The target is the bacterial Death-on-curing protein.

Target sequence: MEGALARPHHHWMYTNVRDTAVLAAAYGFGLTRNHGYTDGNKRIGFMATAVFLDLNGWTLQAPETEVVTMMLGVASAEVQEVDLARWLRLHLYAK

Starting minibinder: SLREFLEFWLEHVPGGKLSPGYRPFRGSLSPEELERIVERVLRRFKDFFADMSAEQKERLIGALVAFFLQVAEELEAALARQ

Predicted starting complex, target first:
């Protein structure tokens, strides 16, 4: 059940923060778990997540050690898409 | 491939049903605006990206600009079909 296809239920995500975090996590999770890039998949995934949040009016602020831990966990399937979304919600700030 | 990424990401956008006023991308999306955003993130998380060369960072910027412009086009098309 550690599949990349875990899906948030959108009717539970009616706040802008929750919807934005779910979408940002989907981008980061999908790119990090895709084997189309030989190097830096977790960096590509994290950048996509952060860029998407910025485009939607949010600044992501988190300790870099937590970023490393989360993205390594995504790459190793220890962190699921919903866990990434939950972590993002804790670190989003309005621009 | 980039197409496979886009198909995966579009399948995970919540059914195309968005809150009133929600916009996945604000205003017109330009390559220059995307480049500025990527550079801001690189500065904010410079240690996380420190092992990337300048060439790798430039390739990352170019790939993400292309990716998000294409995602914006596909998402707008999907929303228009609703």
């Amino acid at each position: 059940m550690e599949g990349a296809l875990a899906r948030p239920h959108h009717h539970w995500m009616y706040t802008n923060v929750r919807d934005t975090a779910v979408l940002a996590a989907a981008y980061g999770f999908g790119l990090t778990r895709n084997h189309g890039y030989t190097d830096g998949n977790k960096r590509i995934g994290f950048m996509a997540t952060a860029v998407f949040l910025d485009l939607n009016g949010w600044t992501l602020q988190a300790p870099e050690t937590e970023v490393v831990t989360m993205m390594l966990g995504v790459a190793s399937a220890e962190v699921q898409e919903v866990d990434l979304a939950r972590w993002l919600r804790l670190h989003l700030y309005a621009k | 491939s980039l197409r496979e990424f886009l198909e995966f990401w579009l399948e995970h956008v919540p059914g195309g049903k968005l809150s009133p006023g929600y916009r996945p991308f604000r205003g017109s999306l330009s390559p220059e605006e995307l480049e500025r955003i990527v550079e801001r993130v690189l500065r904010r998380f410079k240690d996380f990206f420190a092992d990337m060369s300048a060439e790798q960072k430039e390739r990352l910027i170019g790939a993400l600009v292309a990716f998000f412009l294409q995602v914006a086009e596909e998402l707008e098309a999907a929303l228009a079909r609703q």

Structures and outcomes are computed rather than measured, with each binding change reflecting how a prediction model rates that mutant's interface.

## Mutant 1

The first edits to the binder are p.His12Asn/p.Phe48Leu/p.Leu60Tyr. His12 in helix 1 has no stable target contact, loop residue Phe48 lies against target Arg43, Phe46, Val67, Val68 and Met71, and Leu60 in helix 3 touches target Ile44 and Met47.

Predicted binding is essentially unchanged, so the starting design remains the running best. The binder shifts, with Tyr60 touching only Ile44. Leu48 keeps Phe46 and Met71 and adds a backbone hydrogen bond to target Glu64, which may offset the lost packing.

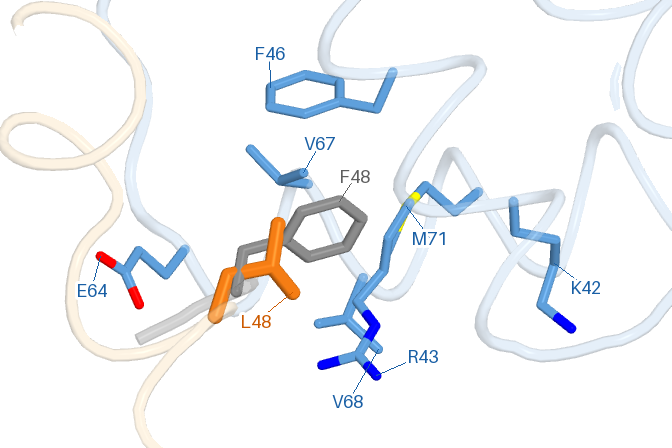
Binder edit p.Phe48Leu, with the old side chain gray, the new one orange, and target residues including Phe46 and Met71 blue. Only one of the repeated predictions is pictured each time, with dashes for its possible hydrogen bonds; the description keeps to bonds found in a majority of the models.

## Mutant 2

Next is p.Ile37Leu/p.Arg44Tyr/p.Phe48Trp. In helix 2, Ile37 contacts target Val51, Asp54 and Leu55, while Arg44 only grazes the area around target Gln61. Phe48 covers the patch around target Met71.

The calculation strongly disfavors this set. Leu37 keeps the same partners, Tyr44 rests on Gln61, and Trp48 additionally reaches target Lys42. However, binder Trp9, Val38 and Val41 each lose a contact, so the new shapes may disturb how the helices sit.

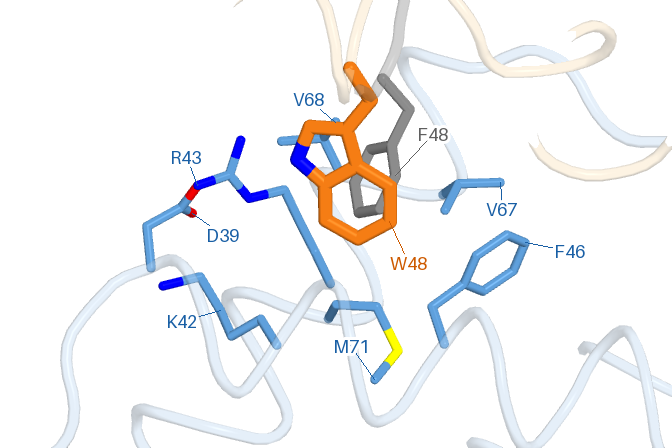
Binder edit p.Phe48Trp beside target Lys42, Arg43, Phe46 and Met71.

## Mutant 3

Three aromatics change in p.Trp9Phe/p.Phe45Leu/p.Phe68Trp. Trp9 in helix 1 touches target Ala26, and loop residue Phe45 sits among target Phe46, Leu60, Glu64 and Val67. Phe68 in helix 3 meets target Ala48, Val51, Phe52 and Leu55.

Predicted binding is greatly reduced. The binder cannot be placed reliably, so there are no new contacts to read. Leucine may underfill the site at 45, or tryptophan may crowd the one at 68.

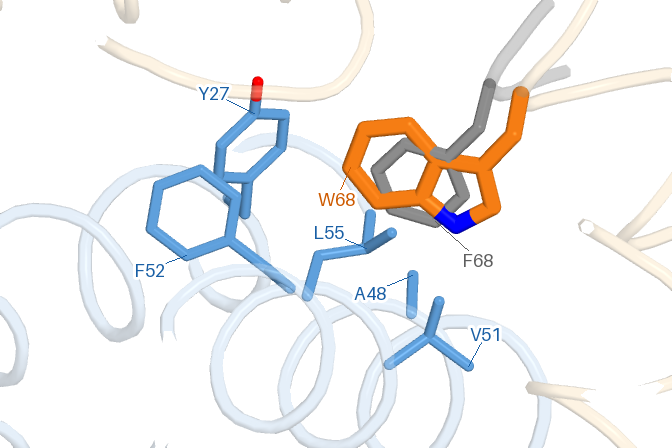
Binder edit p.Phe68Trp with target Ala48, Val51, Phe52 and Leu55.

## Mutant 4

In p.Phe8Asp/p.Phe25Met/p.Phe48Gln, Phe8 of helix 1 starts without a regular partner, loop residue Phe25 leans on target Phe52 and Leu55, and Phe48 occupies its largely hydrophobic patch.

The predicted effect is neutral, and the edits are dropped. In a shifted pose, Met25 retains Leu55, while Gln48 touches target Met71 and hydrogen-bonds to target Glu64. That polar contact may compensate for the missing ring.

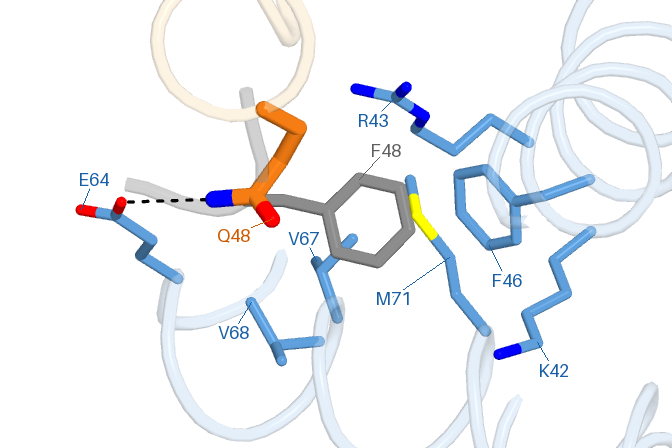
Binder edit p.Phe48Gln near target Arg43, Glu64 and Met71.

## Mutant 5

The edits p.Pro24Phe/p.Phe25Ile/p.Asp47Glu all fall in loops. Pro24 makes a backbone hydrogen bond to target Asn56, and Phe25 touches target Phe52 and Leu55. Asp47 bonds through its backbone to target Glu64, despite their like charges.

The calculation has no real preference, leaving the running best in place. The binder moves, Phe24 settles on Leu55, and Ile25 only brushes it, so one ring may be substituting for the other. Glu47 preserves the backbone bond.

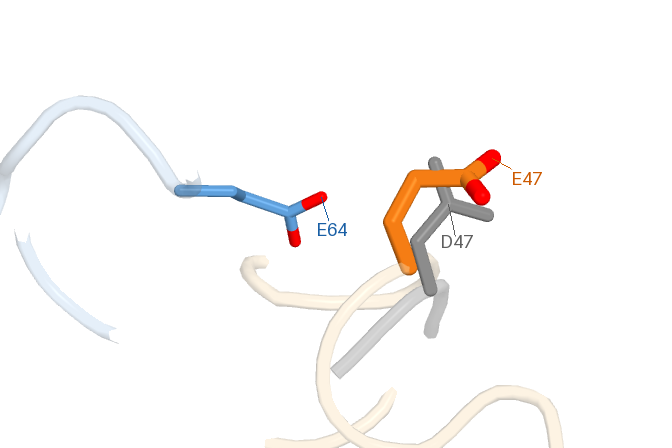
Binder edit p.Asp47Glu next to target Glu64.

## Mutant 6

This mutant carries p.Arg40Glu/p.Phe45Ile/p.Phe49Tyr. Arg40 in helix 2 forms a salt bridge with target Asp54, close to target Lys95. Phe45 contacts the site around target Leu60, and loop residue Phe49 lies against target Arg43, Phe46 and Met47.

These edits are expected to hurt badly, and no dependable complex emerges. Glutamate would face Asp54 with the same charge, a plausible cost, although either phenylalanine replacement could also be responsible.

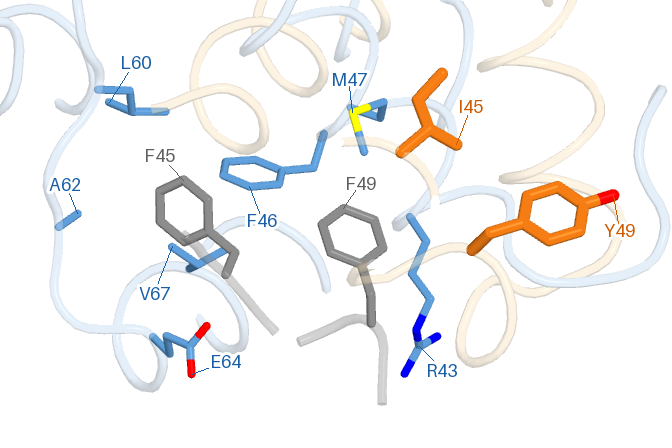
Binder edits p.Phe45Ile/p.Phe49Tyr, overlaid on the earlier pose, with target Arg43, Phe46, Met47 and Leu60.

## Mutant 7

With p.Phe25Met/p.Val38Arg/p.Phe68Met, two rings that share target Phe52 and Leu55 are replaced, along with Val38, which touches target Met47 from helix 2.

The predicted effect is strongly negative, and the binder's position is uncertain. Met25 is tolerated in mutant 4, so suspicion falls on the other edits. Arg38 would bring a long, charged side chain to a nonpolar contact, and Met68 would give up a flat packing surface.

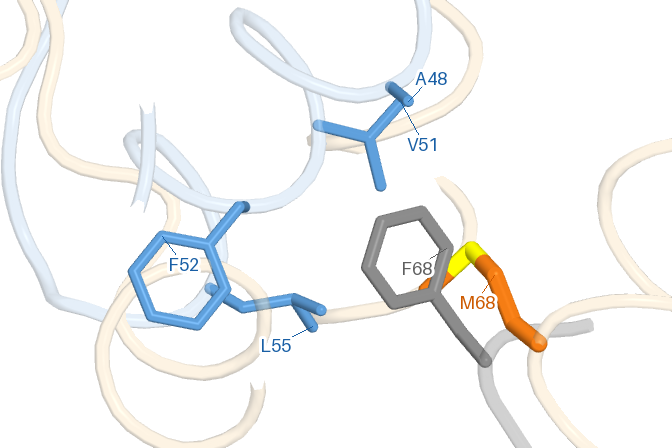
Binder edit p.Phe68Met facing target Ala48, Val51, Phe52 and Leu55.

## Mutant 8

Here the edits are p.Pro24Val/p.Val38His/p.Leu64Phe. Pro24 has its backbone bond to target Asn56, Val38 touches target Met47, and Leu64 in helix 3 contacts target Met47 and Ala48.

Predicted binding falls sharply, with no trustworthy arrangement of the chains. Both His38 and Phe64 add bulk near Met47, so crowding is a reasonable guess.

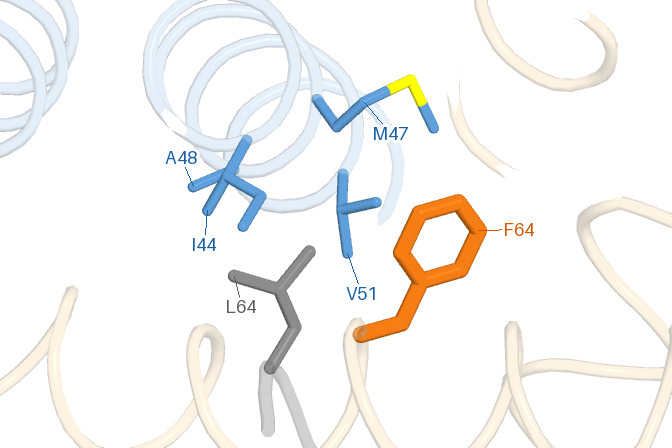
Binder edit p.Leu64Phe with target Ile44, Met47, Ala48 and Val51.

## Mutant 9

The set p.Phe8Leu/p.Arg40Phe/p.Phe48Leu alters the noncontacting Phe8, the salt bridge from Arg40 to target Asp54, and the Phe48 ring beside target Met71.

It is heavily disfavored by the calculation, which finds no convincing pose. Because Leu48 is tolerated in mutant 1, the likeliest cause is Phe40, which cannot pair with the aspartate's charge.

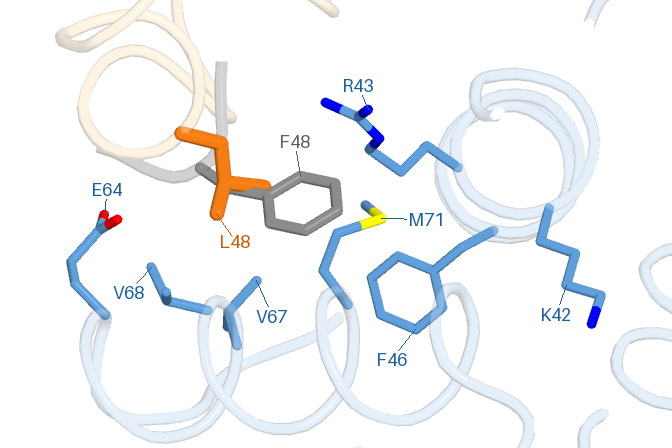
Binder edit p.Phe48Leu among target Arg43, Phe46, Val67 and Met71.

## Mutant 10

Now comes p.Trp9Phe/p.Arg40Lys/p.Val41Ile. Trp9 touches target Ala26, Arg40 pairs with target Asp54, and Val41 in helix 2 rests on target Met47 and Ala50.

Predicted binding is improved, and all three edits enter the running best. Phe9 contacts target Leu23, Lys40 preserves the salt bridge, and Ile41 adds target Val51 to its partners. Isoleucine's extra carbon may fill spare room against the target helix, though no edit is tested alone.

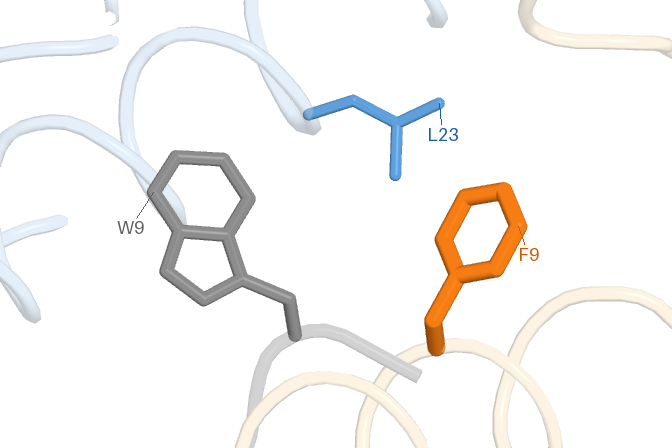
Binder edit p.Trp9Phe beside target Leu23, with the old binder overlaid on the new pose.

## Mutant 11

In p.Glu4Ala/p.Phe25Gly/p.Gly62Ala, only Phe25 starts with consistent partners, target Phe52 and Leu55. Glu4 sits in helix 1 and Gly62 in helix 3.

Predicted binding stays about level, so mutant 10 remains the running best. Gly25 makes no lasting contact, and the binder shifts, losing contacts from its Phe5, Tyr22 and Pro24. The contacts do not explain why this costs so little.

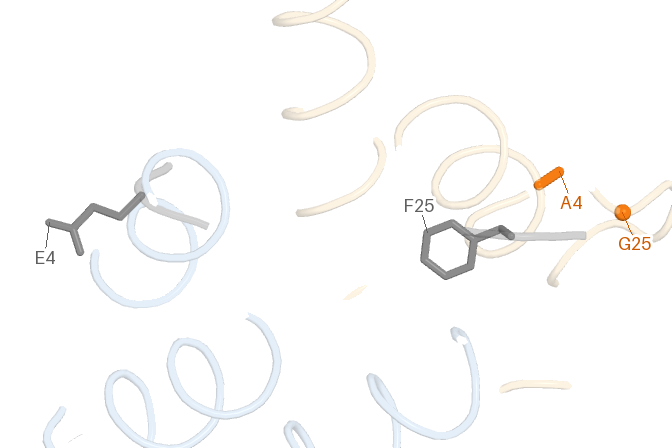
Binder edits p.Glu4Ala/p.Phe25Gly, with the old binder overlaid on the new pose and no target residue near enough to draw.

## Mutant 12

The next combination is p.Ile37Leu/p.Phe48Val/p.Phe49Tyr. Ile37 touches target Val51, Asp54 and Leu55. Both rings contact target Arg43 and Phe46, with Phe48 extending to target Val67, Val68 and Met71.

The predicted effect is negative. Leu37 retains its partners and Tyr49 adds hydrogen bonds to the target backbone at Arg43 and Met47, but Val48 loses Phe46 and Val68. Since other smaller residues are tolerated at 48, lost packing is an incomplete explanation. Leu37 and Tyr49 each appear in another disfavored mutant and may contribute.

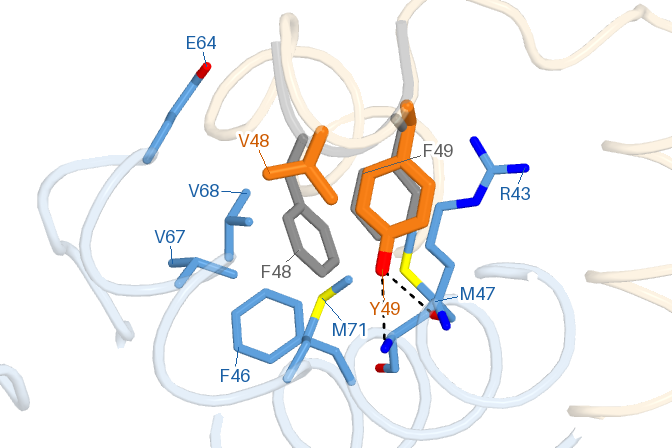
Binder edits p.Phe48Val/p.Phe49Tyr with target Arg43, Phe46, Met47 and Met71.

## Mutant 13

Three loop positions change in p.Ser19Thr/p.Arg26Tyr/p.Phe45Leu. Ser19 has no persistent contact, Arg26 skims target Leu55 and Asn56, and Phe45 nestles among target Phe46, Leu60, Glu64 and Val67.

The calculation disfavors this mutant by a wide margin and leaves its placement unresolved. Phe45 is the only substantial contact edited, and Leu45 also occurs in mutant 3, suggesting that this site needs the ring's size or shape.

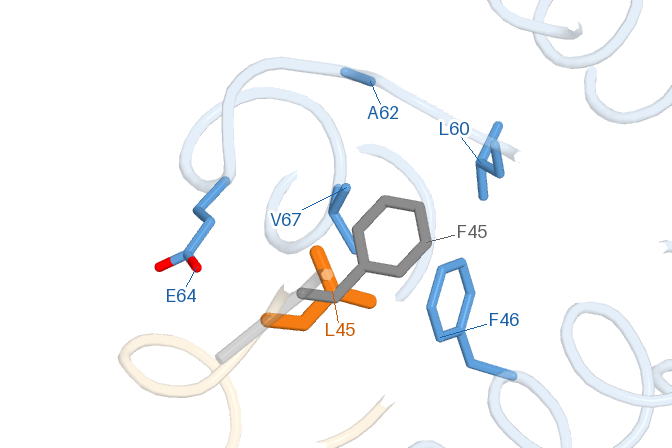
Binder edit p.Phe45Leu with target Phe46, Leu60, Glu64 and Val67.

## Mutant 14

The edits p.Phe45Glu/p.Phe49Gln/p.Leu60Tyr replace two rings that contact target Phe46, plus the leucine touching target Ile44 and Met47.

Predicted binding is much reduced, and the model cannot dock the binder with confidence. Tyr60 is tolerated in mutant 1, so the probable cause is putting polar groups, which are costly to remove from water, against mostly hydrophobic surface. Glu45 might also repel target Glu64.

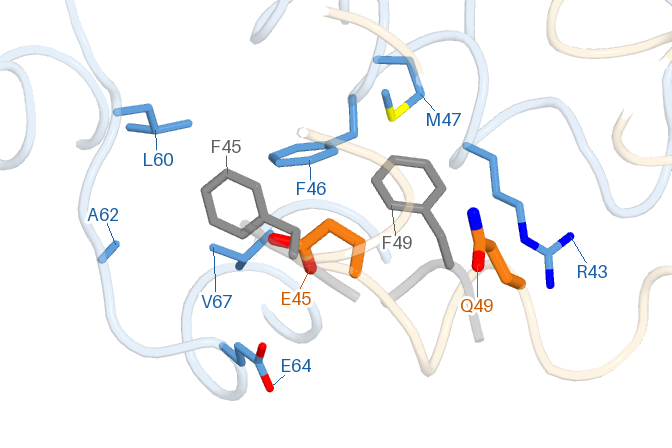
Binder edits p.Phe45Glu/p.Phe49Gln near target Phe46, Met47, Leu60 and Glu64.

## Mutant 15

This mutant is p.Tyr22His/p.Leu64Val/p.Ala66Glu. Loop residue Tyr22 touches target Leu23, Leu64 contacts target Met47 and Ala48, and Ala66 in helix 3 has no regular partner.

The set is favored by the calculation and becomes the running best. His22 lies against target Trp12, Val64 keeps only Met47, and Glu66 stays off the interface. Binder Phe5 and Phe25 each lose a contact. The new ring pairing or an easier fit near Met47 may outweigh those losses, but their effects cannot be separated.

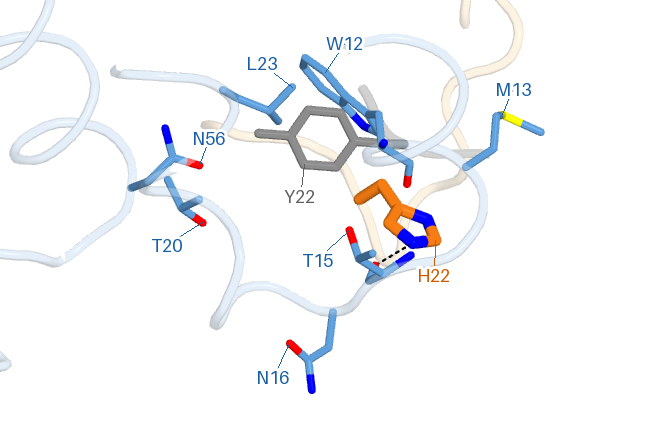
Binder edit p.Tyr22His with target Trp12, Leu23 and their neighbors.

## Mutant 16

In p.Glu4Ala/p.Phe25Gly/p.Val38Thr, Glu4 starts without a stable contact, Phe25 now touches only target Leu55, and Val38 meets target Met47.

The edits are expected to hurt considerably and are not kept. Ala4 grazes target Tyr27, Gly25 loses Leu55, and Thr38 still touches Met47. The pose shifts, with binder Phe8 replacing binder Phe67 against Tyr27. Ala4 and Gly25 are tolerated in mutant 11, which points to threonine's hydroxyl in a nonpolar contact, although the background has changed since then.

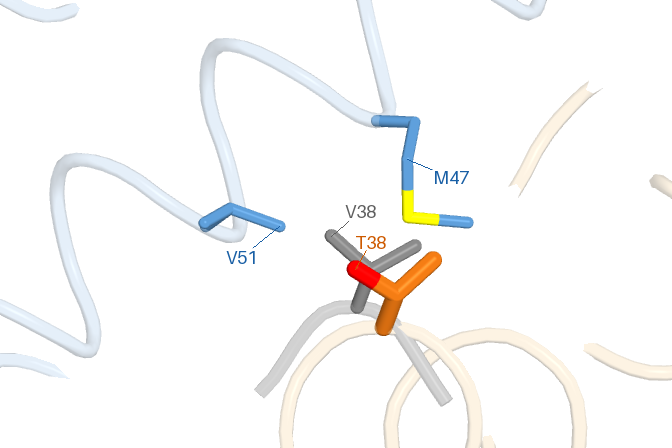
Binder edit p.Val38Thr beside target Met47 and Val51.

## What the target wants

The overall best is mutant 15, carrying p.Trp9Phe/p.Tyr22His/p.Arg40Lys/p.Val41Ile/p.Leu64Val/p.Ala66Glu. Its predicted binding is greatly improved over the start, and its interface is modelled with confidence.

Final sequence: SLREFLEFFLEHVPGGKLSPGHRPFRGSLSPEELERIVEKILRRFKDFFADMSAEQKERLIGAVVEFFLQVAEELEAALARQ

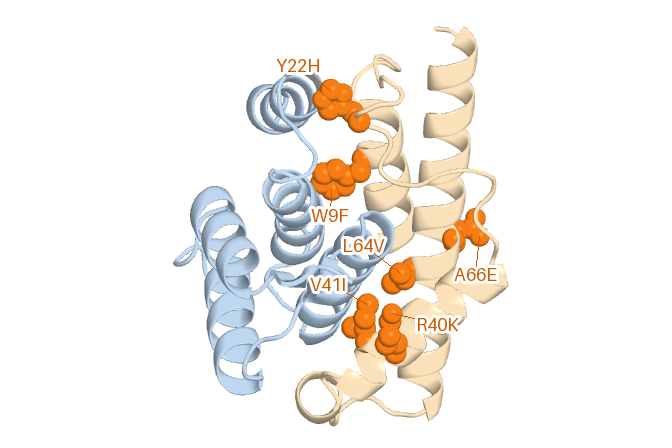
The final complex, with the target pale blue, the binder pale orange, and side chains that differ from the start as orange spheres.

The predictions favor a closely fitted hydrophobic face along the target helix from Arg43 to Leu55. Since edits always come in groups, each positional preference is an inference.

The best-supported preferences are binder Phe45, against target Phe46, Leu60 and Val67, and a small nonpolar residue at binder position 38, against target Met47. Every mutant replacing Phe45 or Val38 is strongly disfavored. At binder position 40, the predictions favor lysine or arginine opposite target Asp54. They also support keeping binder Ile37, Phe49 and Phe68, while Phe9, His22, Ile41 and Val64 belong to favored combinations. Binder positions 25 and 48 accept some smaller residues, depending on the accompanying edits.

The changes to avoid, by these predictions, are removing the binder's ring at 45, losing its positive charge at 40, introducing polarity at 38 or 49, and adding bulk at 38 or 64.